Q: The target is an AsnC family transcriptional regulator from Candidatus Woesearchaeota, possibly just one domain of it, and the binder is an antibody Fv.

Target sequence: MTAAMHWGDPLISAFVLIAVRAGREKKVLNEIQGVKGIEFVNELYGEWDLIAKLEGEQLEAIDHIISDDIRTNPDVKLTSTMIVAR

Starting design: VH: QVQLVESGGGLIQPGGSLRLSCAVSGFIFGIYPMTWVRQAPGKGLEWVSVILRSGRAHYADSVVGRFTISRDNSKNTLYLQMNSLRAEDTAVYYCASNDNQTRNIWDFDYWGQGTLVTVSS VL: DIQMTQSPSTLSASVGDRVTITCRASQSNDYNLAWYQQKPGKAPKLLIYDASDLQSGVPSRFSGSGSGTEFTLTISSLQPDDFATYYCQQAEGIESVTFGQGTKVDIK

In silico complex, binder last:
């Protein structure tokens, strides 16, 4: 069920900040970059190592990608998720 | 408070089947991956299987094709269906979980007390 | 497969001793490495995750360190409650989760 103002909206978007083990940034990027529902992954400067943009039809799809495809990676130390507001 | 309680272990002959259960309380069951780990008598720990939040399952090479992990979210229960049992499957079977939603899933901070499976002719 | 080898297999120590247990990996990588304590007839208990991070509720006399192929668990001043078997655990991939064979800490 969606509100009328959301008819025609394509997808829910989220950004996930990812901290990884030192030296594993490229490996983790390559392992998650091809996952369905991940639009892109970029390396960052600073305390966080990667940022991923996720898209899904529902919030549950975003949660499944994070849990199943990101947090299952043993080189991932920590994640922080931001759901895109309209 | 989280509690994990395994059941369904027992004595079975080689080639037989058993289904283990792990009853979970103290958190919302369906949002955390669940894992089986086993320990042969007098031996170390061996990872067996995981079921992910989406329902996808993964297995150790030693059990793939013979064991099936599943869960019933309405009963807050994790299962391990074990078919074609062998003597080397004799072990205490633990269910385990990590309920931290920000770290990876391999740091098991909750464990049940285990259920013994003995496979002997 | 990644092999995790612990040393020593058994050690004897007295209350108050500093105890060091080593876990060596067959490949040179920084692993997601955890340490567990297990007492007879009980389930394992998580002590250390991510090589050096102390799990909530674990006494500060426990510490972890290491990288590459060698990791250590240290108990700075052994207490009576610490006589147990200790396991390291690594995960390199979803189907590559392995434990060391264990180190038993006995009373001297």
């Amino acid at each position: 069920m969606t509100a009328a103002m959301h008819w025609g909206d394509p997808l829910i978007s989220a950004f996930v900040l990812i901290a990884v083990r030192a030296g594993r940034e490229k490996k983790v990027l390559n392992e998650i970059q091809g996952v369905k529902g991940i639009e892109f992954v970029n390396e960052l400067y600073g305390e966080w190592d990667l940022i991923a943009k996720l898209e899904g039809e529902q919030l549950e799809a975003i949660d499944h990608i994070i849990s199943d495809d990101i947090r299952t990676n043993p080189d991932v130390k920590l994640t922080s998720t931001m759901i895109v507001a309209r | 408070q989280v509690q994990l309680v395994e059941s369904g272990g027992g004595l079975i002959q080689p080639g037989g089947s058993l289904r283990l259960s792990c009853a979970v309380s103290g958190f919302i069951f369906g949002i955390y991956p669940m894992t089986w780990v086993r320990q042969a008598p007098g031996k170390g720990l061996e990872w067996v299987s995981v079921i992910l939040r989406s329902g996808r399952a993964h297995y150790a090479d030693s059990v793939v094709g013979r064991f099936t992990i599943s869960r019933d979210n309405s009963k807050n229960t994790l299962y391990l269906q074990m078919n074609s049992l062998r003597a080397e499957d004799t072990a205490v079977y633990y269910c385990a979980s990590n309920d931290n939603q920000t770290r990876n899933i391999w740091d098991f901070d909750y464990w049940g007390q285990g259920t013994l499976v003995t496979v002997s002719s | 497969d990644i092999q995790m080898t612990q040393s020593p297999s058994t050690l004897s120590a007295s209350v108050g001793d500093r105890v060091t247990i080593t876990c060596r990996a067959s490949q040179s990588n920084d692993y997601n490495l955890a340490w567990y304590q297990q007492k007879p007839g009980k389930a394992p208990k998580l002590l250390i995750y991510d090589a050096s991070d102390l799990q909530s509720g674990v006494p500060s006399r426990f510490s972890g360190s290491g990288s590459g192929t060698e990791f250590t668990l240290t108990i700075s001043s052994l207490q009576p409650d610490d006589f147990a078997t200790y396991y390291c655990q690594q995960a390199e991939g979803i189907e590559s989760v392995t434990f060391g064979q264990g180190t038993k800490v006995d009373i001297k």

Where is the site?

A: It spans an acidic helix carrying Asp63, Asp68 and Asp69, the following loop from Arg71 to Val76, a strand with Lys77 and Leu78, and another loop around Arg21. All structures and binding outcomes here are computed predictions, not measurements. Binder residues are marked heavy or light, and numbering runs sequentially along each chain rather than by an antibody scheme.

Q: What does heavy R53Q, in CDR-H2, do?

A: Predicted binding is weaker. Heavy Arg53 lies against the target's Asp63, His64 and Ser67 and forms a salt bridge with Asp63. Neutral glutamine cannot keep that bridge, a plausible cost, though the variant has no reliable pose to confirm it.

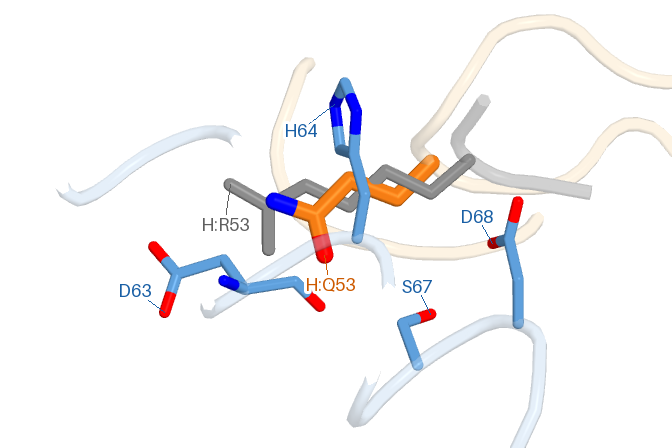
Heavy R53Q beside target Asp63, His64, Ser67 and Asp68, with the old side chain gray, the new one orange and target residues blue. Dashes in these pictures mark polar contacts in a single prediction; the text follows the consensus of the predictions, so the two can differ.

Q: And heavy L52I with light D50L/E92P?

A: The predicted effect is strongly negative. In the starting design, heavy Leu52 rests on Asp68 and Thr72, light Asp50 pairs with Arg21, and light Glu92 only grazes the target. The variant cannot be placed confidently, so the altered shape, lost charges and proline in CDR-L3 all remain suspects.

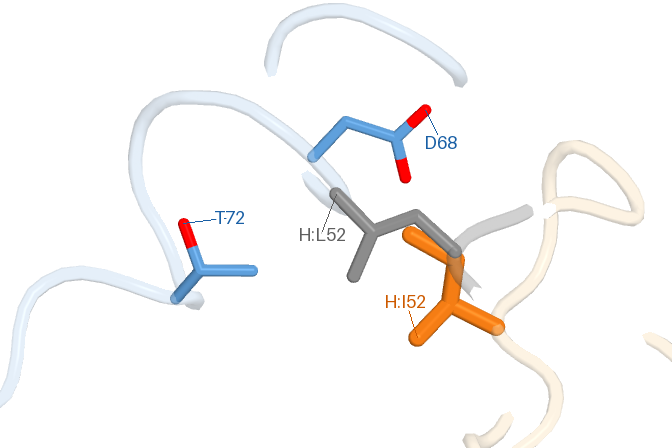
Heavy L52I with target Asp68 and Thr72.

Q: How does heavy Q101E, in CDR-H3, fare?

A: Predicted binding is about the same, and the replacement is not kept. Both residues hydrogen-bond to Arg71 through their backbone, which may explain why the side chain matters little.

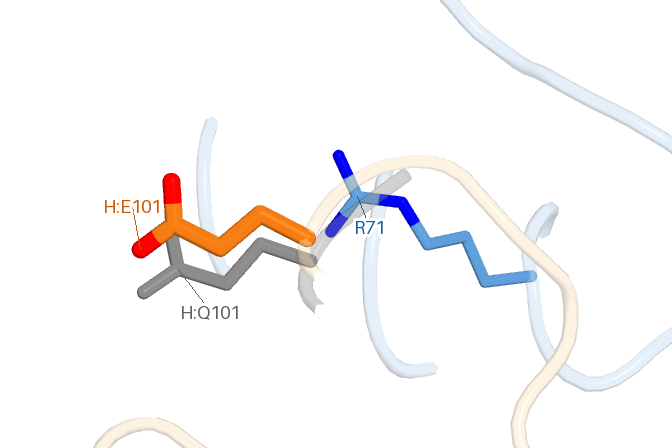
Heavy Q101E next to target Arg71.

Q: What about heavy P33S/R103H?

A: This variant is predicted to bind far more weakly. Heavy Pro33 in CDR-H1 just brushes Ser67, and heavy Arg103 in CDR-H3 bonds to Arg71 through its backbone. Those contacts do not explain so large a loss, and the new ones are uncertain.

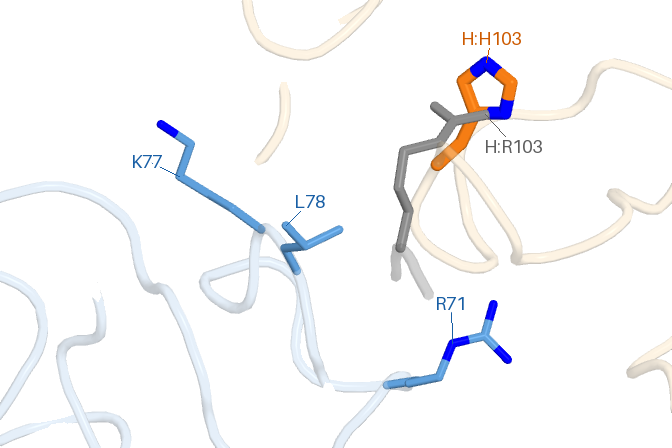
Heavy R103H, laid onto the earlier design's pose, with target Arg71, Lys77 and Leu78.

Q: What happens with heavy L52K/S54Q/R103W?

A: Predicted binding is much weaker. Heavy Leu52 and Ser54 originally meet Asp68, by packing and hydrogen bonding respectively, while heavy Arg103 contacts Arg71. Longer or bulkier side chains may not fit here, but no dependable pose emerges and no single replacement can be blamed.

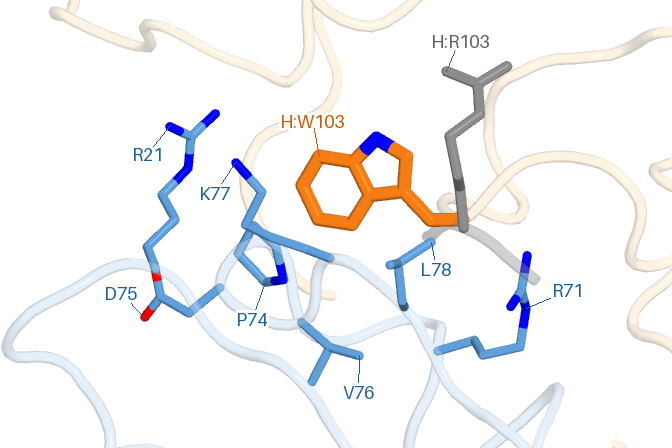
Heavy R103W with target Arg21, Arg71 and Pro74 through Leu78.

Q: And light D30Q/N32E/D50K?

A: The predicted effect is negative. Beforehand, the backbone of light Asp30 bonds to Arg24, while light Asn32 in CDR-L1 and light Asp50 in CDR-L2 both engage Arg21. A lysine there could repel Arg21, but the replacements come together and their arrangement is unresolved.

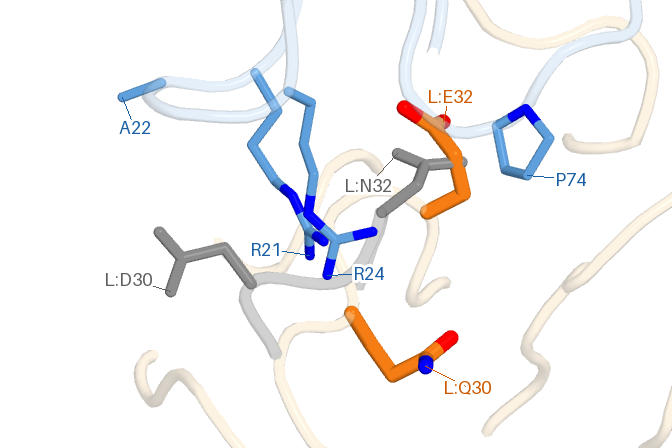
Light D30Q/N32E with target Arg21, Ala22, Arg24 and Pro74.

Q: What comes of heavy R56S with light N29L?

A: It is predicted to bind much more weakly. Heavy Arg56 in CDR-H2 forms salt bridges with Asp68 and Asp69, whereas light Asn29 hardly reaches Arg24. Losing a positive charge at the acidic helix seems the likelier cause, although there is no trustworthy pose to check.

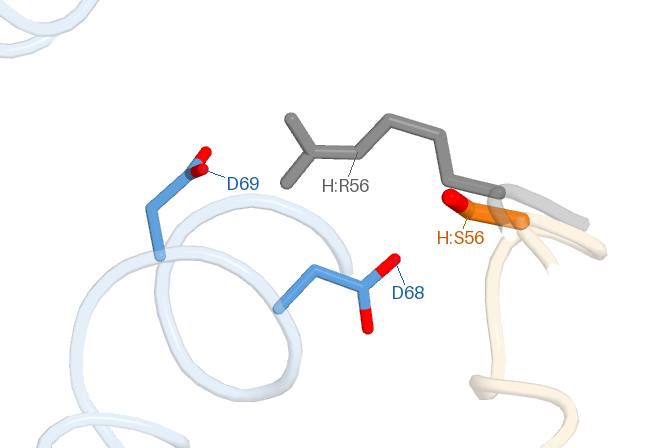
Heavy R56S beside target Asp68 and Asp69.

Q: How about heavy R53S/T102G?

A: Predicted binding is essentially unchanged, so the starting design remains the working design. Heavy Ser53 gives up the Asp63 salt bridge but hydrogen-bonds to His64 and Asp68, and heavy Gly102 keeps the backbone pairing with Thr79. Heavy Ile31 gains contacts with Asp63 and Ser67, while others go, including heavy Arg56's bridge to Asp68. The gains may offset the losses.

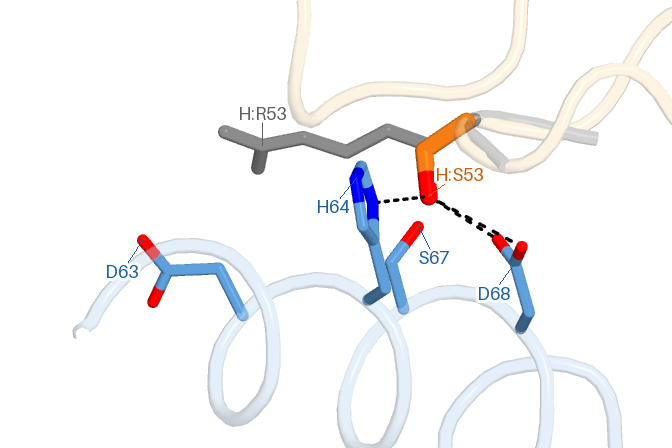
Heavy R53S with target Asp63, His64, Ser67 and Asp68.

Q: What does heavy S54L do?

A: The predicted effect is large and negative. Heavy Ser54 sits against His64 and hydrogen-bonds to Asp68. Leucine is bulkier and has no hydroxyl, which suggests this spot needs something small and polar, though the variant's placement is uncertain.

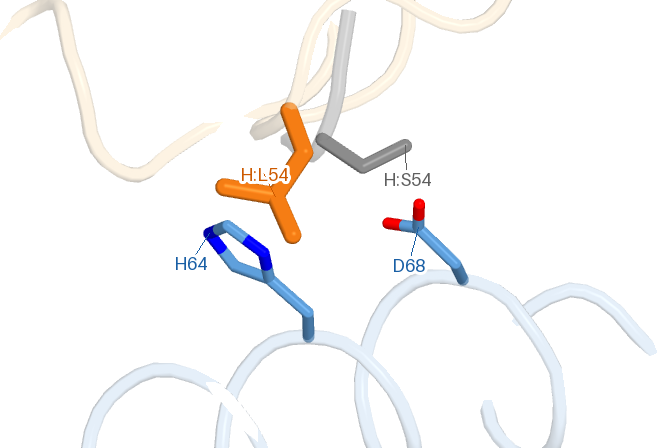
Heavy S54L, laid onto the earlier design's pose, with target His64 and Asp68.

Q: And light A91V, in CDR-L3?

A: Predicted binding is stronger, and this becomes the working design. Alanine scarcely reaches the target's Pro74, while valine packs against it. A better nonpolar fit to the proline ring probably outweighs the contacts that heavy Asn104 and Trp106 lose with that same residue.

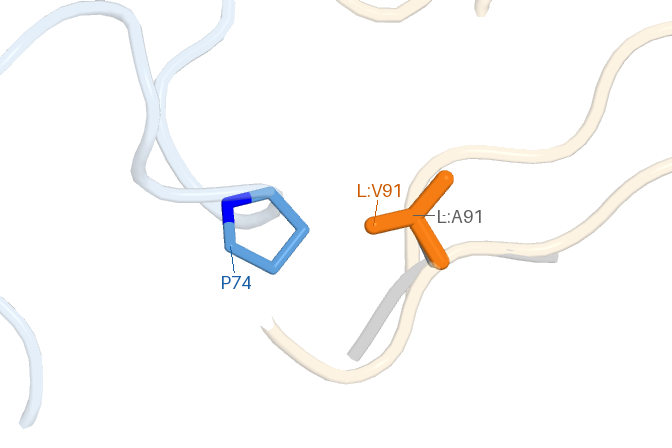
Light A91V next to target Pro74.

Q: What about heavy Q101E/T102E with light S96Q?

A: The variant is predicted to bind more tightly, and all three replacements carry forward. Heavy Glu101 keeps the backbone bond to Arg71. Heavy Glu102 loses the pairing with Thr79 and lies loosely by Arg71, Lys77 and Leu78, while light position 96 has no lasting contact before or after.

Elsewhere, CDR-H3 sheds hydrogen bonds to Arg71 and Val76, heavy Trp106 settles on Thr72, and light Tyr31 gains contacts with Arg21 and Ala22. Extra negative charge may suit this basic patch, but heavy Q101E alone changes little, and the credit cannot be divided.

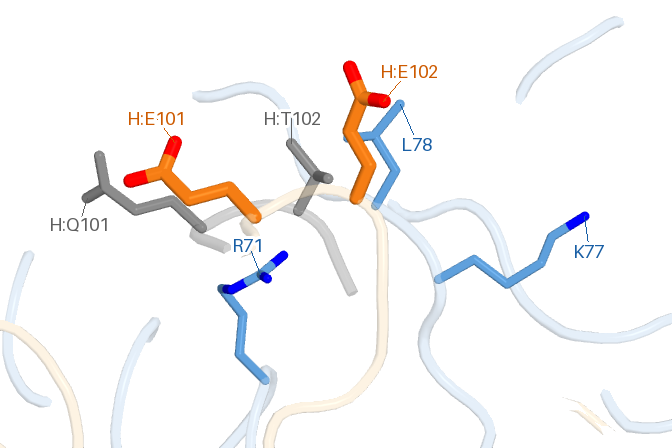
Heavy Q101E/T102E with target Arg71, Lys77 and Leu78, the old binder laid onto the new pose.

Q: How does light D50G fare?

A: Predicted binding is far weaker than for the working design. Light Asp50 forms a salt bridge with Arg21, which glycine only skims. Heavy Trp106 also loses its packing on Thr72, and light Asn32 its bond to Asp75. The carboxylate appears important, consistent with the variants carrying leucine or lysine here.

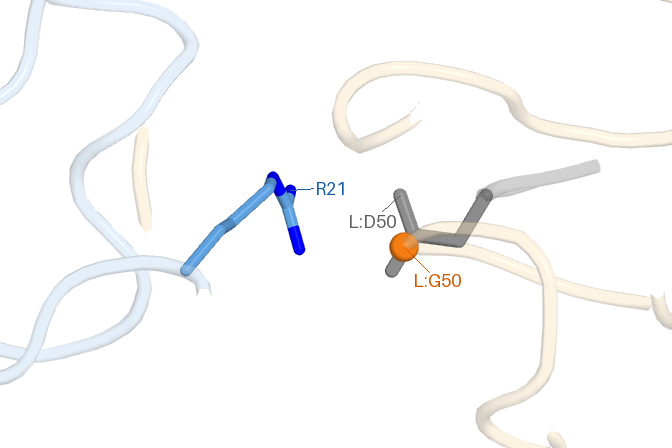
Light D50G beside target Arg21.

Q: And heavy I105V with light Y31D?

A: The predicted effect is positive, and both join the working design. Light Tyr31 lies against Arg21 and Arg24 and bonds to the Ala22 backbone; aspartate instead forms salt bridges with Arg21 and Lys77. At heavy position 105, packing shifts from Thr72 to Arg71, and light Asn32 loses contact with Pro74 and Asp75. Charge pairing is an appealing explanation, but the valine may contribute too.

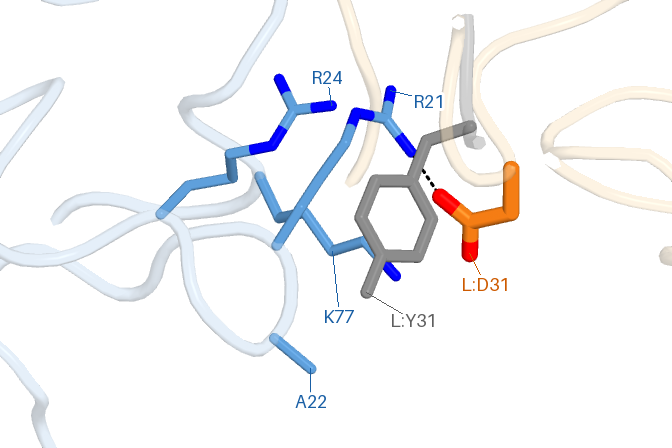
Light Y31D with target Arg21, Ala22, Arg24 and Lys77.

Q: What does heavy R56F do?

A: It is predicted to bind more weakly. Heavy Arg56 pairs with Asp69 and hydrogen-bonds to the Asp68 backbone, whereas phenylalanine finds no stable contact. Like serine, it lacks the long, positive side chain this end of the helix seems to favor.

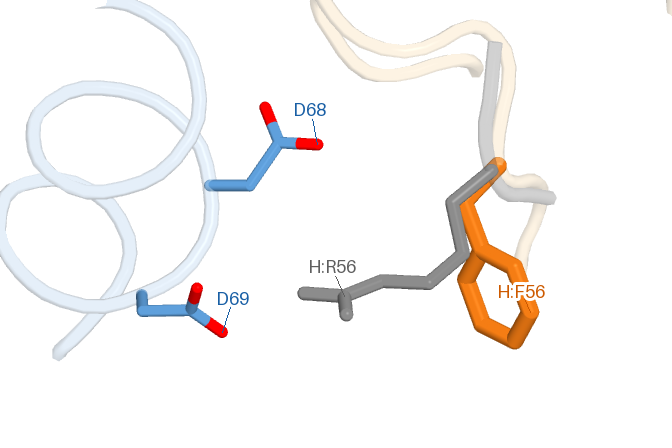
Heavy R56F beside target Asp68 and Asp69.

Q: What about heavy R53Q on the current working design?

A: The predicted effect is again negative. Glutamine keeps the packing on His64 and Ser67 and the backbone bond to Asp68, but loses Asp63, and heavy Arg56 loses its bond to the Asp68 backbone. Unlike the earlier serine, it adds no hydrogen bonds that might make up for the salt bridge.

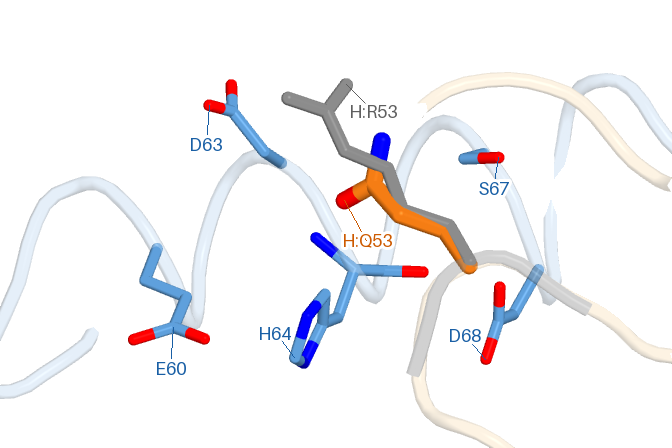
Heavy R53Q with target Glu60, Asp63, His64, Ser67 and Asp68.

Q: And heavy R53Q together with light D30T?

A: Predicted binding is weaker. Light Thr30 packs against Arg21 and Arg24, which the aspartate only brushes, but heavy Gln53 again lacks the Asp63 contact. The added packing apparently does not cover that loss.

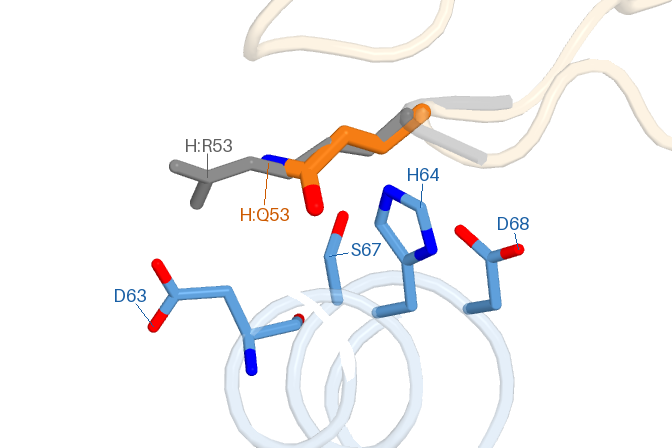
Heavy R53Q beside target Asp63, His64, Ser67 and Asp68.

Q: What happens with light G93A, in CDR-L3?

A: The predicted effect is roughly neutral, and glycine stays. Either residue makes only glancing contact with Pro74, so the extra methyl group seems to add little.

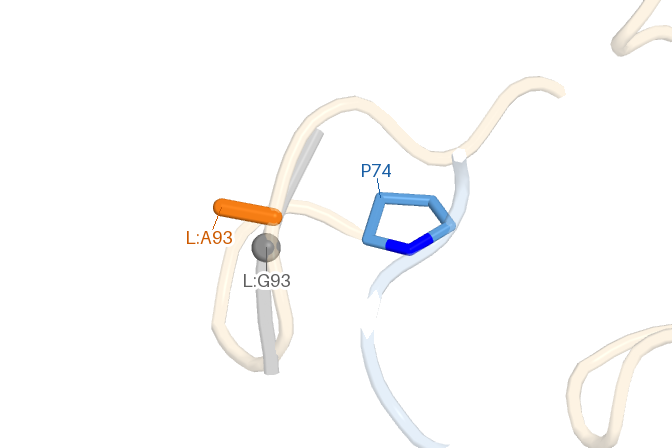
Light G93A next to target Pro74.

Q: How does heavy N104P, in CDR-H3, fare?

A: This variant is predicted to bind more weakly. In the working design, heavy Asn104 once more hydrogen-bonds to the Pro74 backbone. Proline cannot donate that bond and merely grazes Arg21 and Lys77. The lost bond is a likely cause, perhaps along with a more constrained loop.

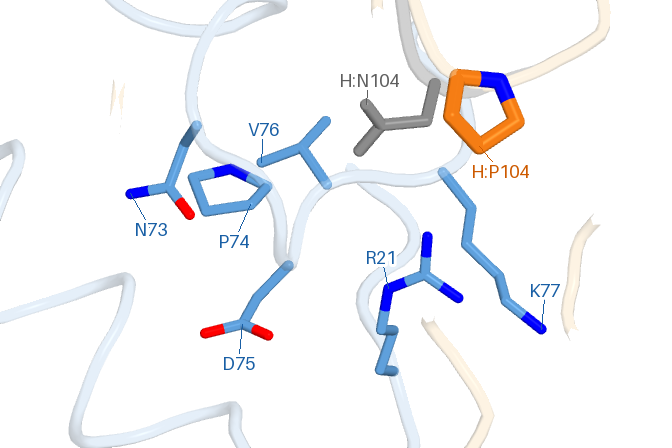
Heavy N104P with target Arg21 and Asn73 through Lys77.

Q: Which design comes out best overall?

A: The one carrying heavy Q101E/T102E/I105V and light Y31D/A91V/S96Q. It is predicted to bind far more tightly than the starting design, with a confidently modelled interface.

Final design: VH: QVQLVESGGGLIQPGGSLRLSCAVSGFIFGIYPMTWVRQAPGKGLEWVSVILRSGRAHYADSVVGRFTISRDNSKNTLYLQMNSLRAEDTAVYYCASNDNEERNVWDFDYWGQGTLVTVSS VL: DIQMTQSPSTLSASVGDRVTITCRASQSNDDNLAWYQQKPGKAPKLLIYDASDLQSGVPSRFSGSGSGTEFTLTISSLQPDDFATYYCQQVEGIEQVTFGQGTKVDIK

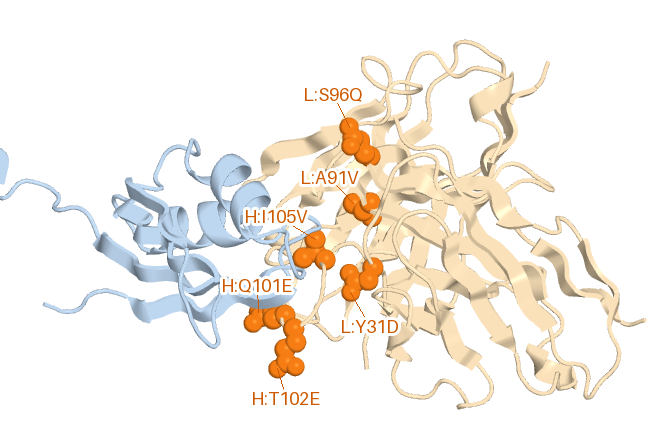
The whole final complex, with the target pale blue, the binder pale orange and side chains that differ from the start as orange spheres.

Q: So what does this target want from a binder?

A: The predictions favor matching two oppositely charged patches. At the acidic helix, they favor heavy Arg53 facing Asp63 and heavy Arg56 facing Asp69, with small, polar heavy Ser54 bonding to Asp68. On the basic side, they favor light Asp50 and Asn32 at Arg21, joined by light Asp31, which also reaches Lys77, although its benefit is seen only alongside heavy Val105.

Between the patches, the modelled interface relies on nonpolar packing: light Val91 on Pro74, light Ile94 and heavy Trp106 on Thr72, heavy Val105 on Arg71 and heavy Leu52 on Asp68. Heavy Asn104 adds a hydrogen-bond donor for the target's backbone.

The predictions argue against removing the charge at light 50 or heavy 56, a bulky side chain at heavy 54 and proline at heavy 104. They also disfavor giving up heavy Arg53's salt bridge, as glutamine does, unless new contacts with the helix take its place.